# Designing a minibinder against NusB

The target is transcription antitermination protein NusB from Alphaproteobacteria.

Target sequence: MTSPKPDKPEETGRERSAARLAAVQALYEMDMVGAKANSVLEEFLLNRWRKADSSETSLRDSDGNPENAAEPLVEPDKEWLSELVHGVTKRHLELDSLIEPALKGDLTLERLESLIRVILRAGAYELSTKRNIPAAVVINEYLDVAHAFFEGNEPNLVNGVLDKVAHEIRKD

Starting binder sequence: MSEEEKRAKNKELKELMEIAHYYFGDYALRLQKGAIANGADIDELIQLIKVLLIIVKIFKRKEKIP

Co-folded model of the target and the binder:
């Protein structure tokens, strides 16, 4: 029995990619303001996504067929968002112990920019807990997140560190 | 940091906060106040608001279809 593909890989990936981006933002805000996970998630689930969406003019081809209109905004997968934020928060010391050995040279976790540290924690969390997802897919997703925030060499750092973490924890 | 550099960063933060308040309302202000109370300096505040605004930039790009 083959069900129709419930979501195209691109559609499922977009909702999960949005959830990863939102989770990184939420974790970063938690670190910056000392807020609790539930407080920040409540803003995302009730307010932030709606305000960002509603503040933009609906993109439709005003002269054309509605079927040719721009695709709707991709809403984050709410379950993925919630699990990422809570899971990283609960396991943050364990995740740091996975990341620290993968850093090159004189870099320490404390010397990393806070946003990079958050991205690495989220990636390491997913690598360690979502073993049904290929490591390359997880790493590429967090590379995409890094590209959303950085234009320099930071995505390369994220890629290299997460690759080392994956080789260490998924070599079973 | 020089006086001129301080004034430029304060102006940048003010402009970013106006944009963030437009999109996120009181949440942007609560985020700023929380970060200040948690010891954030001006550079950290600027980065925090830029990060908050990235989601707006991402969704605007995805909505534009030629």
């Amino acid at each position: 029995m083959t069900s129709p593909k419930p979501d195209k890989p691109e559609e499922t990936g977009r909702e999960r990619s949005a959830a990863r981006l939102a989770a990184v933002q939420a974790l970063y805000e938690m670190d910056m303001v000392g807020a609790k996970a539930n407080s920040v998630l409540e803003e995302f689930l009730l307010n932030r996504w709606r305000k960002a969406d509603s503040s933009e003019t609906s993109l439709r081809d005003s002269d054309g067929n509605p079927e040719n209109a721009a695709e709707p905004l991709v809403e984050p997968d709410k379950e993925w968002l919630s699990e990422l934020v809570h899971g990283v928060t609960k396991r943050h010391l364990e995740l740091d112990s996975l990341i620290e050995p993968a850093l090159k040279g004189d870099l320490t976790l404390e010397r990393l920019e806070s946003l990079i540290r958050v991205i690495l924690r989220a990636g390491a969390y997913e690598l360690s807990t979502k073993r049904n997802i290929p490591a390359a897919v997880v790493i590429n997703e967090y590379l995409d997140v890094a590209h959303a925030f950085f234009e320099g060499n930071e995505p390369n750092l994220v890629n290299g560190v997460l690759d080392k973490v994956a080789h260490e924890i998924r070599k079973d | 940091m020089s006086e001129e550099e301080k004034r430029a960063k304060n102006k940048e933060l003010k402009e970013l906060m106006e944009i963030a308040h437009y999109y996120f309302g009181d949440y942007a202000l609560r985020l700023q106040k929380g970060a200040i109370a948690n010891g954030a300096d001006i550079d950290e505040l600027i980065q925090l608001i830029k990060v908050l605004l990235i989601i707006v930039k991402i969704f605007k790009r995805k909505e534009k279809i030629p």

All structures and outcomes here are computed from predictions of the binding interface, and none is measured.

## Design 1

What happens when the binder has phenylalanine in place of Tyr27, isoleucine in place of Ala35, and lysine in place of both Phe59 and Glu63?

The predicted effect is strongly negative, so the starting binder remains the parent sequence. Its Tyr27 hydrogen-bonds to target Glu29 and Arg48, and its Phe59 rests against target Trp49, Leu73 and Val74. The mutations remove a hydroxyl and put charge beside nonpolar groups, but the variant cannot be placed reliably, leaving the cause open.

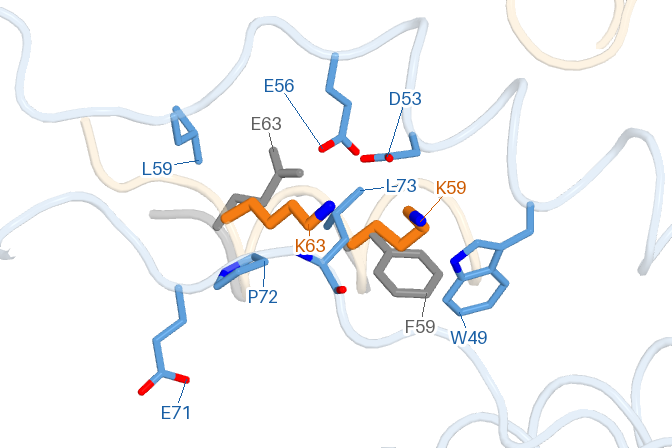
Lysine in place of Phe59 and Glu63, overlaid on the parent pose near target Trp49 and Leu73, with old side chains gray, new ones orange and target residues blue. Throughout, dashed lines are the polar contacts of just the one model drawn; only those that persist from model to model count as bonds in the text.

## Design 2

What about arginine in place of Gln47, valine in place of Ile55, glycine in place of Arg61 and glutamate in place of Lys62?

This design is predicted to bind much more tightly and becomes the parent sequence. Binder Gln47 hydrogen-bonds to target Glu113, whereas arginine forms a salt bridge there and lies against target Phe150. Binder Val55 keeps target Trp49 and adds Gln25, while replacing Lys62 removes a positive charge near target Arg14. Better charge matching may contribute, though the pose also shifts and the four effects are mixed.

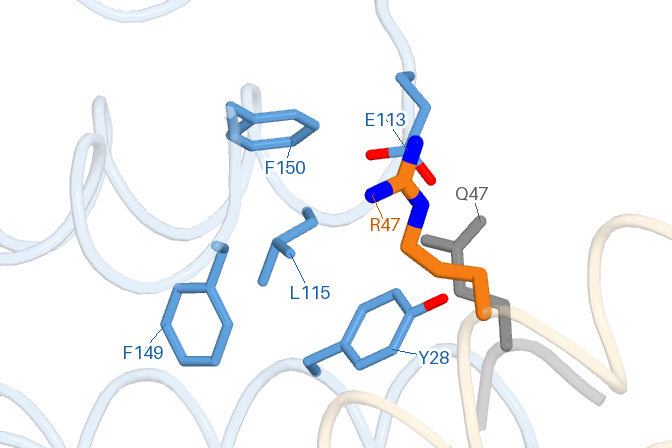
Arginine in place of Gln47, beside target Tyr28, Glu113 and Phe150.

## Design 3

How does valine in place of Leu31 fare?

It is expected to help and is carried forward. Leucine presses against target Glu29 and Val33, which valine only grazes. Elsewhere, binder Leu52, Ile54 and Phe59 gain contact with target Gln25, Ala148 and Ala22, respectively, although a backbone hydrogen bond to Gln25 is lost. The shorter side chain may let the neighboring helix settle better.

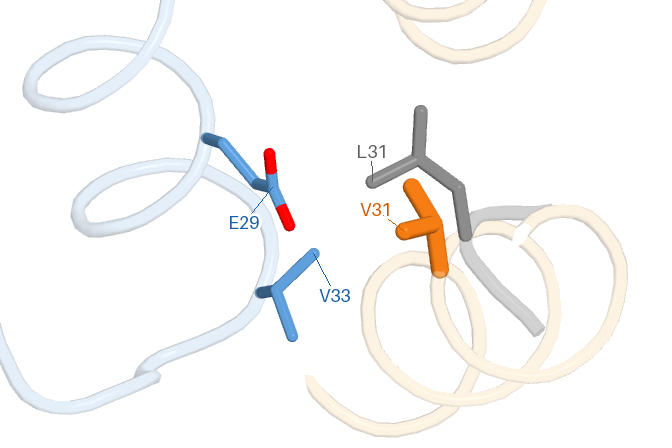
Valine in place of Leu31, near target Glu29 and Val33.

## Design 4

What follows from histidine in place of Tyr27, methionine in place of Gly34, phenylalanine in place of Ala40 and isoleucine in place of Leu48?

The set is predicted to be very damaging, with no dependable pose. In the parent, Tyr27 hydrogen-bonds to target Glu29, and Leu48 meets target Tyr28, Glu29 and Met32. Binder Gly34 and Ala40 both skim target Met32, so much larger residues could crowd it.

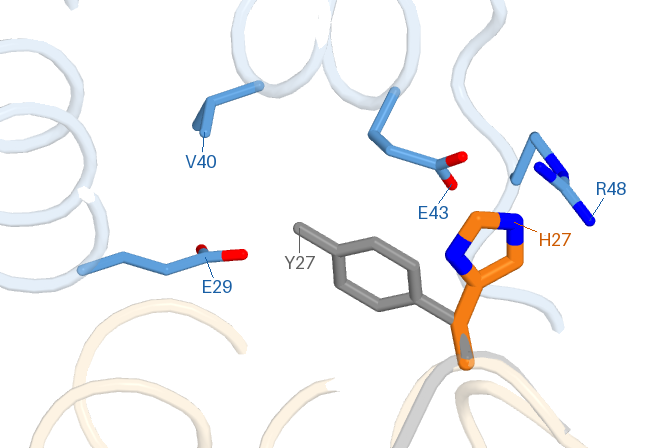
Histidine in place of Tyr27, overlaid on the parent pose near target Glu29, Glu43 and Arg48.

## Design 5

What do tyrosine in place of Arg47, lysine in place of Val55 and glutamate in place of Lys60 do?

They are expected to hurt badly, and the binder's placement becomes uncertain. Tyrosine lacks the charge for arginine's salt bridge with target Glu113. Binder Val55 nestles against target Leu21, Gln25 and Phe44, a largely nonpolar site where lysine would probably be costly to bury.

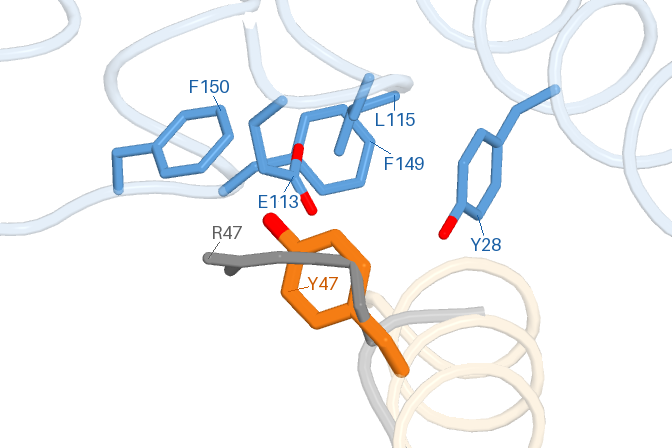
Tyrosine in place of Arg47, with target Tyr28, Glu113 and Phe150.

## Design 6

Does methionine in place of Glu63 make a difference?

The design is predicted to bind more weakly, so glutamate stays. Neither side chain holds a steady target contact from this binder loop. Binder Pro66 even gains contact with target His147 and Ala148, so the contacts do not explain the decline.

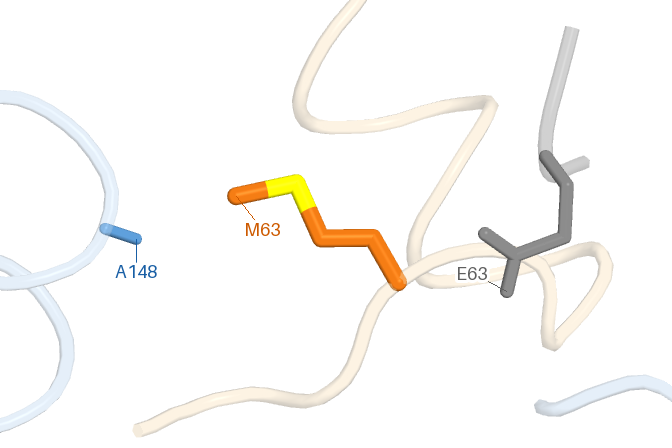
Methionine in place of Glu63, with target Ala148 and the parent overlaid on the new pose.

## Design 7

What if glutamine returns in place of Arg47?

The predicted effect is negative, and arginine is kept. Glutamine still touches target Tyr28, but gives up the salt bridge to Glu113, the hydrogen bond to the Phe149 backbone and the contact with Phe150. This reversal isolates a benefit of arginine, probably because it combines positive charge with the length to lie along aromatic rings.

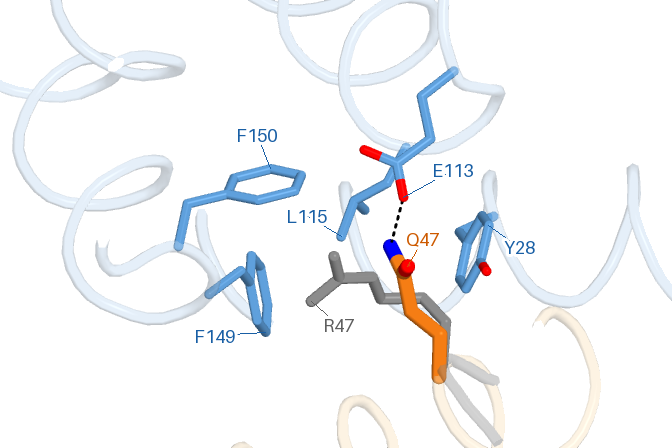
Glutamine in place of Arg47, near target Tyr28, Glu113, Phe149 and Phe150.

## Design 8

How does the binder respond to phenylalanine in place of Tyr22, leucine in place of Val51, isoleucine in place of Val55 and tyrosine in place of Glu62?

Much weaker binding is predicted, and no convincing complex emerges. Binder Val51 fits against target Gln25, Tyr28 and Phe149, with Val55 one helical turn away against target Leu21. Enlarging both may overfill this face, though the other two mutations could also matter.

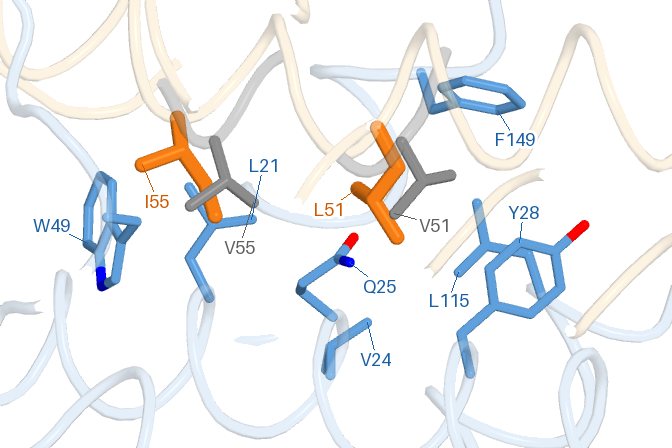
Leucine in place of Val51 and isoleucine in place of Val55, with target Leu21, Gln25, Tyr28 and Phe149.

## Design 9

What comes of lysine in place of Tyr23, phenylalanine in place of Arg30 and tyrosine in place of Phe59?

Together they are expected to hurt greatly. Binder Phe59 sits among target Ala18, Leu21, Ala22, Trp49 and Pro76. Tyrosine keeps only Trp49, perhaps because its hydroxyl suits this nonpolar pocket poorly. Binder position 30 trades a salt bridge with target Glu43 for contact with Val33, and the new Lys23 gains a backbone hydrogen bond to target Lys51.

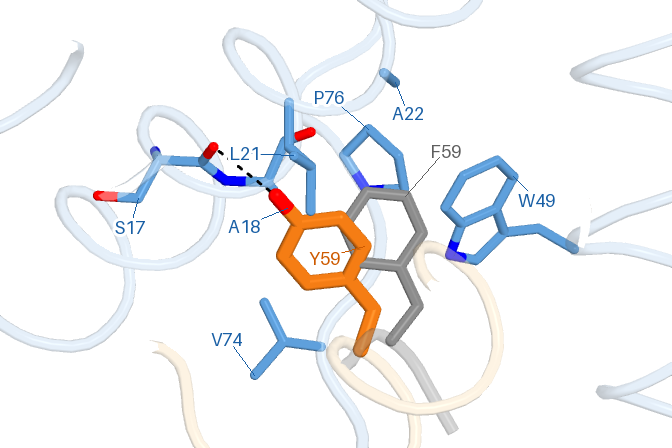
Tyrosine in place of Phe59, with target Ala18, Leu21, Ala22, Trp49 and Pro76.

## Design 10

What is the effect of tryptophan in place of Tyr23 and methionine in place of both Val51 and Ile54?

The combination is predicted to be highly damaging. All three reach new target residues: Trp23 meets Thr57, Met51 meets Val24 and Leu115, and Met54 meets Leu21. However, binder positions 47 and 51 both lose target Tyr28, which suggests that added contacts need not make up for a disturbed fit.

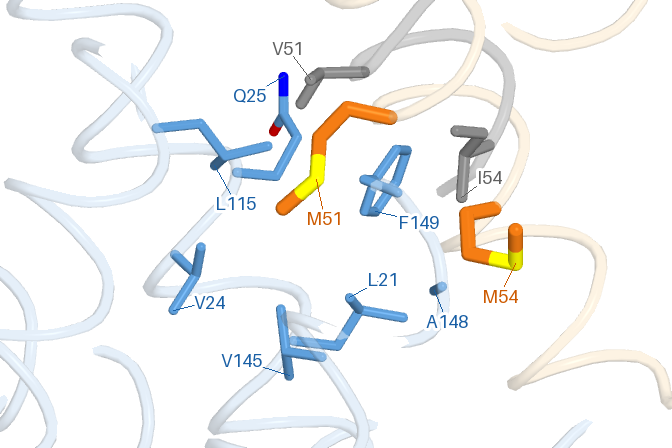
Methionine in place of Val51 and Ile54, near target Leu21, Val24, Leu115 and Phe149.

## Design 11

How do leucine in place of Phe24, lysine in place of Ala40 and phenylalanine in place of Ile65 fare?

They are predicted to be advantageous, and all three enter the parent sequence. Binder Ile65 has no stable partner, whereas phenylalanine reaches target Ser17, Leu21, Val145 and Ala148. Binder Leu24 makes a backbone hydrogen bond to target Arg48, and Lys40 leans on target Met32. Covering another mostly nonpolar patch is a plausible gain, but no mutation is tested alone.

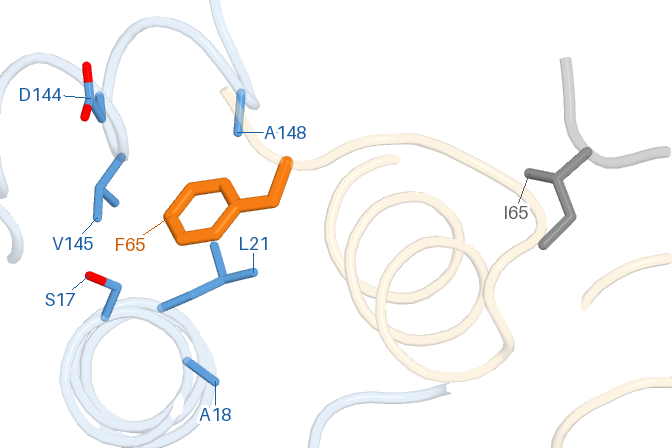
Phenylalanine in place of Ile65, near target Ser17, Leu21, Val145 and Ala148, with the parent overlaid on the new pose.

## Design 12

What does isoleucine in place of Lys60 do?

Its predicted effect is sharply negative, with no reliable binding pose. Lysine only brushes target Arg50, Ala52 and Leu73, so direct contacts do not account for so large a loss. A residue at the rim of an interface can still be sensitive to mutation.

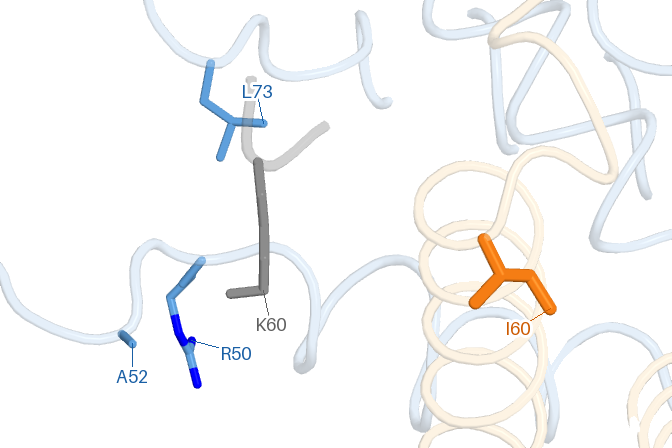
Isoleucine in place of Lys60, overlaid on the parent pose near target Arg50, Ala52 and Leu73.

## Design 13

And isoleucine in place of Ala35, on its own?

This mutation is expected to hurt severely, leaving the pose unresolved. Alanine lies on the binder's second helix, just within reach of target Met32 and Val33. Although those neighbors are nonpolar, there may be too little room for a larger side chain.

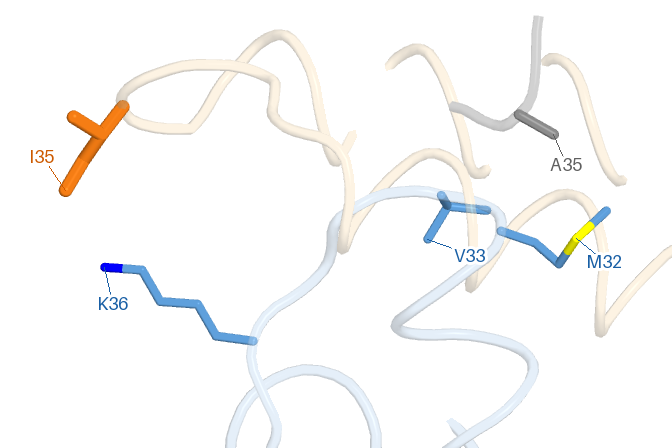
Isoleucine in place of Ala35, overlaid on the parent pose near target Met32 and Val33.

## Design 14

What happens with alanine in place of Leu29, asparagine in place of Val56 and isoleucine in place of Lys60?

The design is predicted to bind far more weakly and has no trustworthy placement. Binder Leu29 makes no lasting target contact, while Val56 rests on target Trp49, which may suit a polar amide less well. The Lys60 mutation is very unfavorable alone, so little can be concluded about the other two.

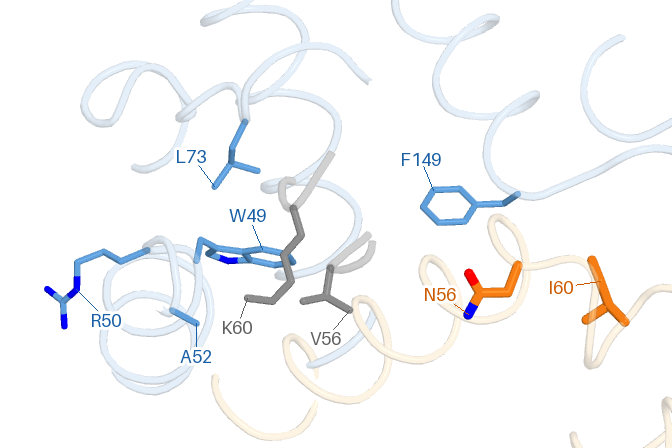
Isoleucine in place of Lys60 and asparagine in place of Val56, overlaid on the parent pose near target Trp49, Arg50 and Leu73.

## Design 15

What about valine in place of Gly34, glutamate in place of Asn38, methionine in place of Val51 and valine in place of Phe59?

These are predicted to be very damaging, and the arrangement of the complex is uncertain. Binder Asn38 hydrogen-bonds to the backbone of target Asp31 and Met32, and glutamate lacks its amide donor. Valine is probably too short to fill the pocket that binder Phe59 occupies. Added bulk at positions 34 and 51 could contribute too.

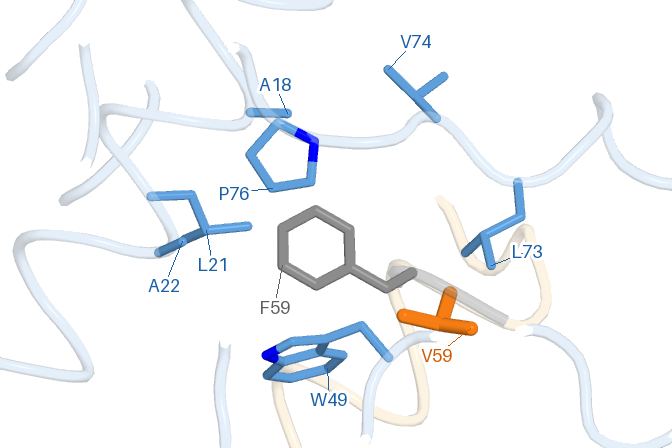
Valine in place of Phe59, overlaid on the parent pose near target Ala18, Ala22, Trp49 and Val74.

## Design 16

Where do arginine in place of Leu24, alanine in place of Val31, isoleucine in place of Val51 and leucine in place of Phe65 lead?

Weaker binding is predicted, so the parent sequence stands. Binder Arg24 lies against target Arg48 and Trp49, Ile51 adds target Leu115, and Ala31 keeps the same light contacts. Binder Leu65, however, loses the whole patch around target Val145 and Ala148. That fits a useful role for the aromatic ring without proving it.

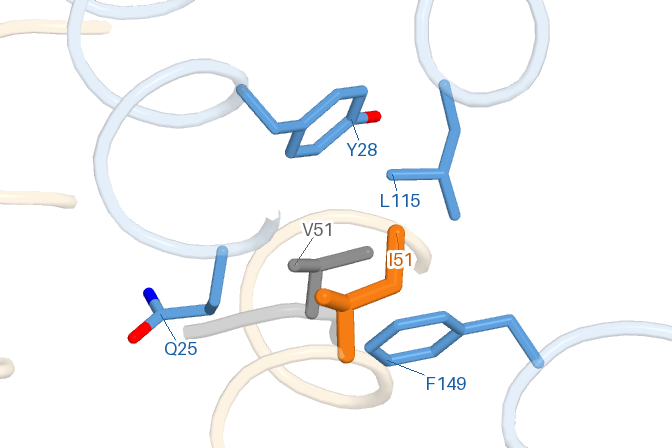
Isoleucine in place of Val51, beside target Tyr28, Leu115 and Phe149.

## Design 17

What results from alanine in place of Val51, phenylalanine in place of Leu52 and threonine in place of Ile58?

The predicted effect is heavily negative, and no credible pose is found. In the parent, Val51 meets target Tyr28 and Phe149, Leu52 meets target Gln25, and Ile58 meets target Leu21. Shrinking two side chains while enlarging another may spoil the fit of the binder's third helix.

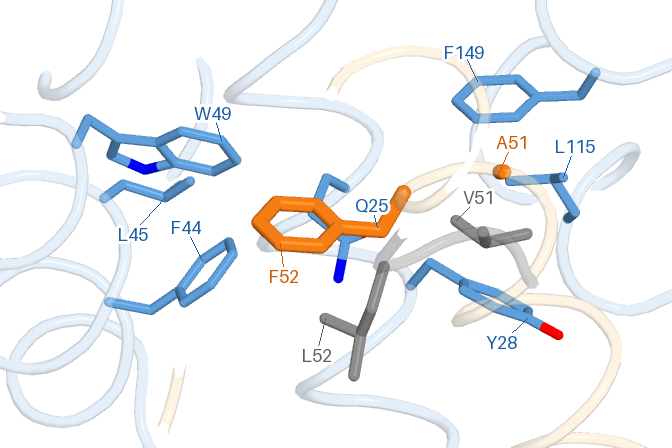
Alanine in place of Val51 and phenylalanine in place of Leu52, overlaid on the parent pose near target Gln25, Tyr28 and Phe149.

## Design 18

How does glutamate in place of Ala35 fare?

It is expected to hurt a great deal, and the binder cannot be positioned with confidence. Alanine makes only glancing contact with target Met32 and Val33. Since charged glutamate and nonpolar isoleucine both do poorly, size is the likelier shared problem, whether at the interface or within the binder's own fold.

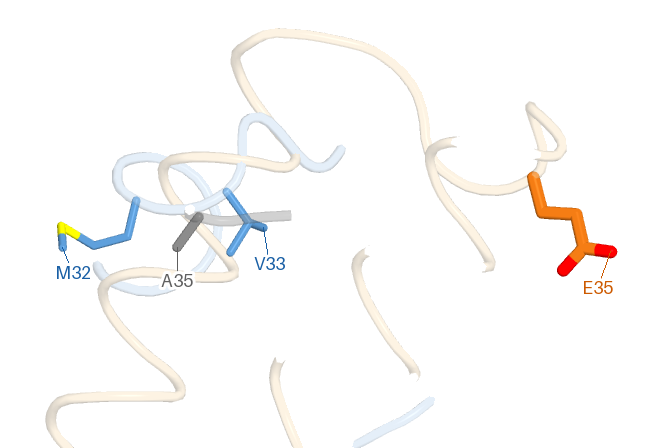
Glutamate in place of Ala35, overlaid on the parent pose near target Met32 and Val33.

## Design 19

What do proline in place of Glu18, glutamate in place of Ile19 and isoleucine in place of Lys60 bring?

Far weaker binding is predicted, without a well-defined pose. Binder Glu18 and Ile19 have no consistent target contacts, though proline could disrupt their helix. The Lys60 mutation may again be enough to explain the result.

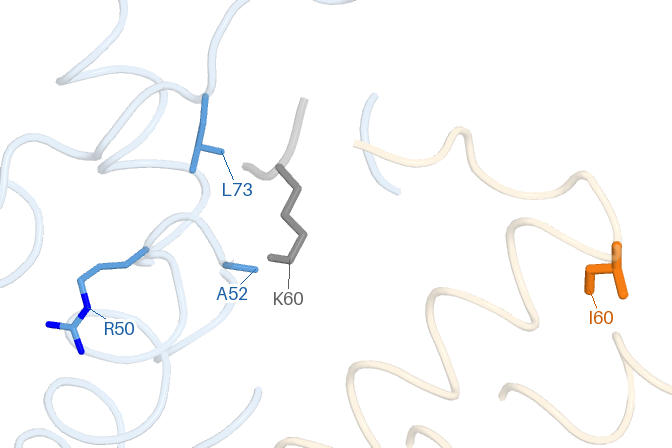
Isoleucine in place of Lys60, overlaid on the parent pose beside target Arg50, Ala52 and Leu73.

## The final design and what the predictions favor

Design 11 is the best overall. Its interface is modelled with confidence, and it is predicted to bind much more tightly than the starting binder. It carries Arg47, Val55, Gly61 and Glu62 from design 2, Val31 from design 3, and its own Leu24, Lys40 and Phe65.

Final binder sequence: MSEEEKRAKNKELKELMEIAHYYLGDYALRVQKGAIANGKDIDELIRLIKVLLIVVKIFKGEEKFP

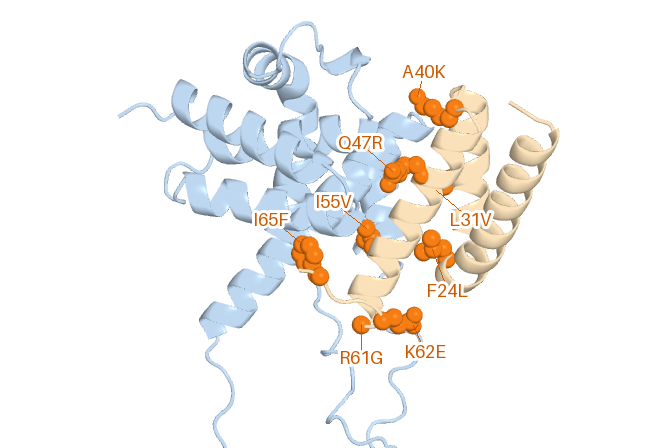
The final complex, with the target pale blue, the binder pale orange and side chains that differ from the start as orange spheres.

The predictions favor a closely fitted nonpolar face on the binder's third helix. Leu48, Val51, Leu52, Ile54, Val55, Val56 and Ile58 together cover target Leu21, Gln25, Tyr28, Met32, Trp49 and Phe149. Binder Phe59 fills the pocket by target Ala18, Ala22 and Trp49, and binder Phe65 extends the interface to target Val145 and Ala148. The case for compact valines at 51 and 55, and for both phenylalanines, rests on combined mutations.

Around this face, the predictions favor arginine at binder position 47, against target Tyr28 and Phe150, although its earlier salt bridge to target Glu113 is absent from the final model. Binder Tyr27 and Arg30 offer a hydrogen bond and a positive charge to target Glu29 and Glu43, and binder Asn38 hydrogen-bonds to the target backbone. Near target Val33, smaller binder residues do better: valine at 31 and alanine at 35.

Single mutations argue against isoleucine or glutamate at binder position 35, glutamine at 47, isoleucine at 60 and methionine at 63. With less certainty, the predictions also discourage crowding the third helix, putting charge on its nonpolar face, or giving up Phe59 or Phe65.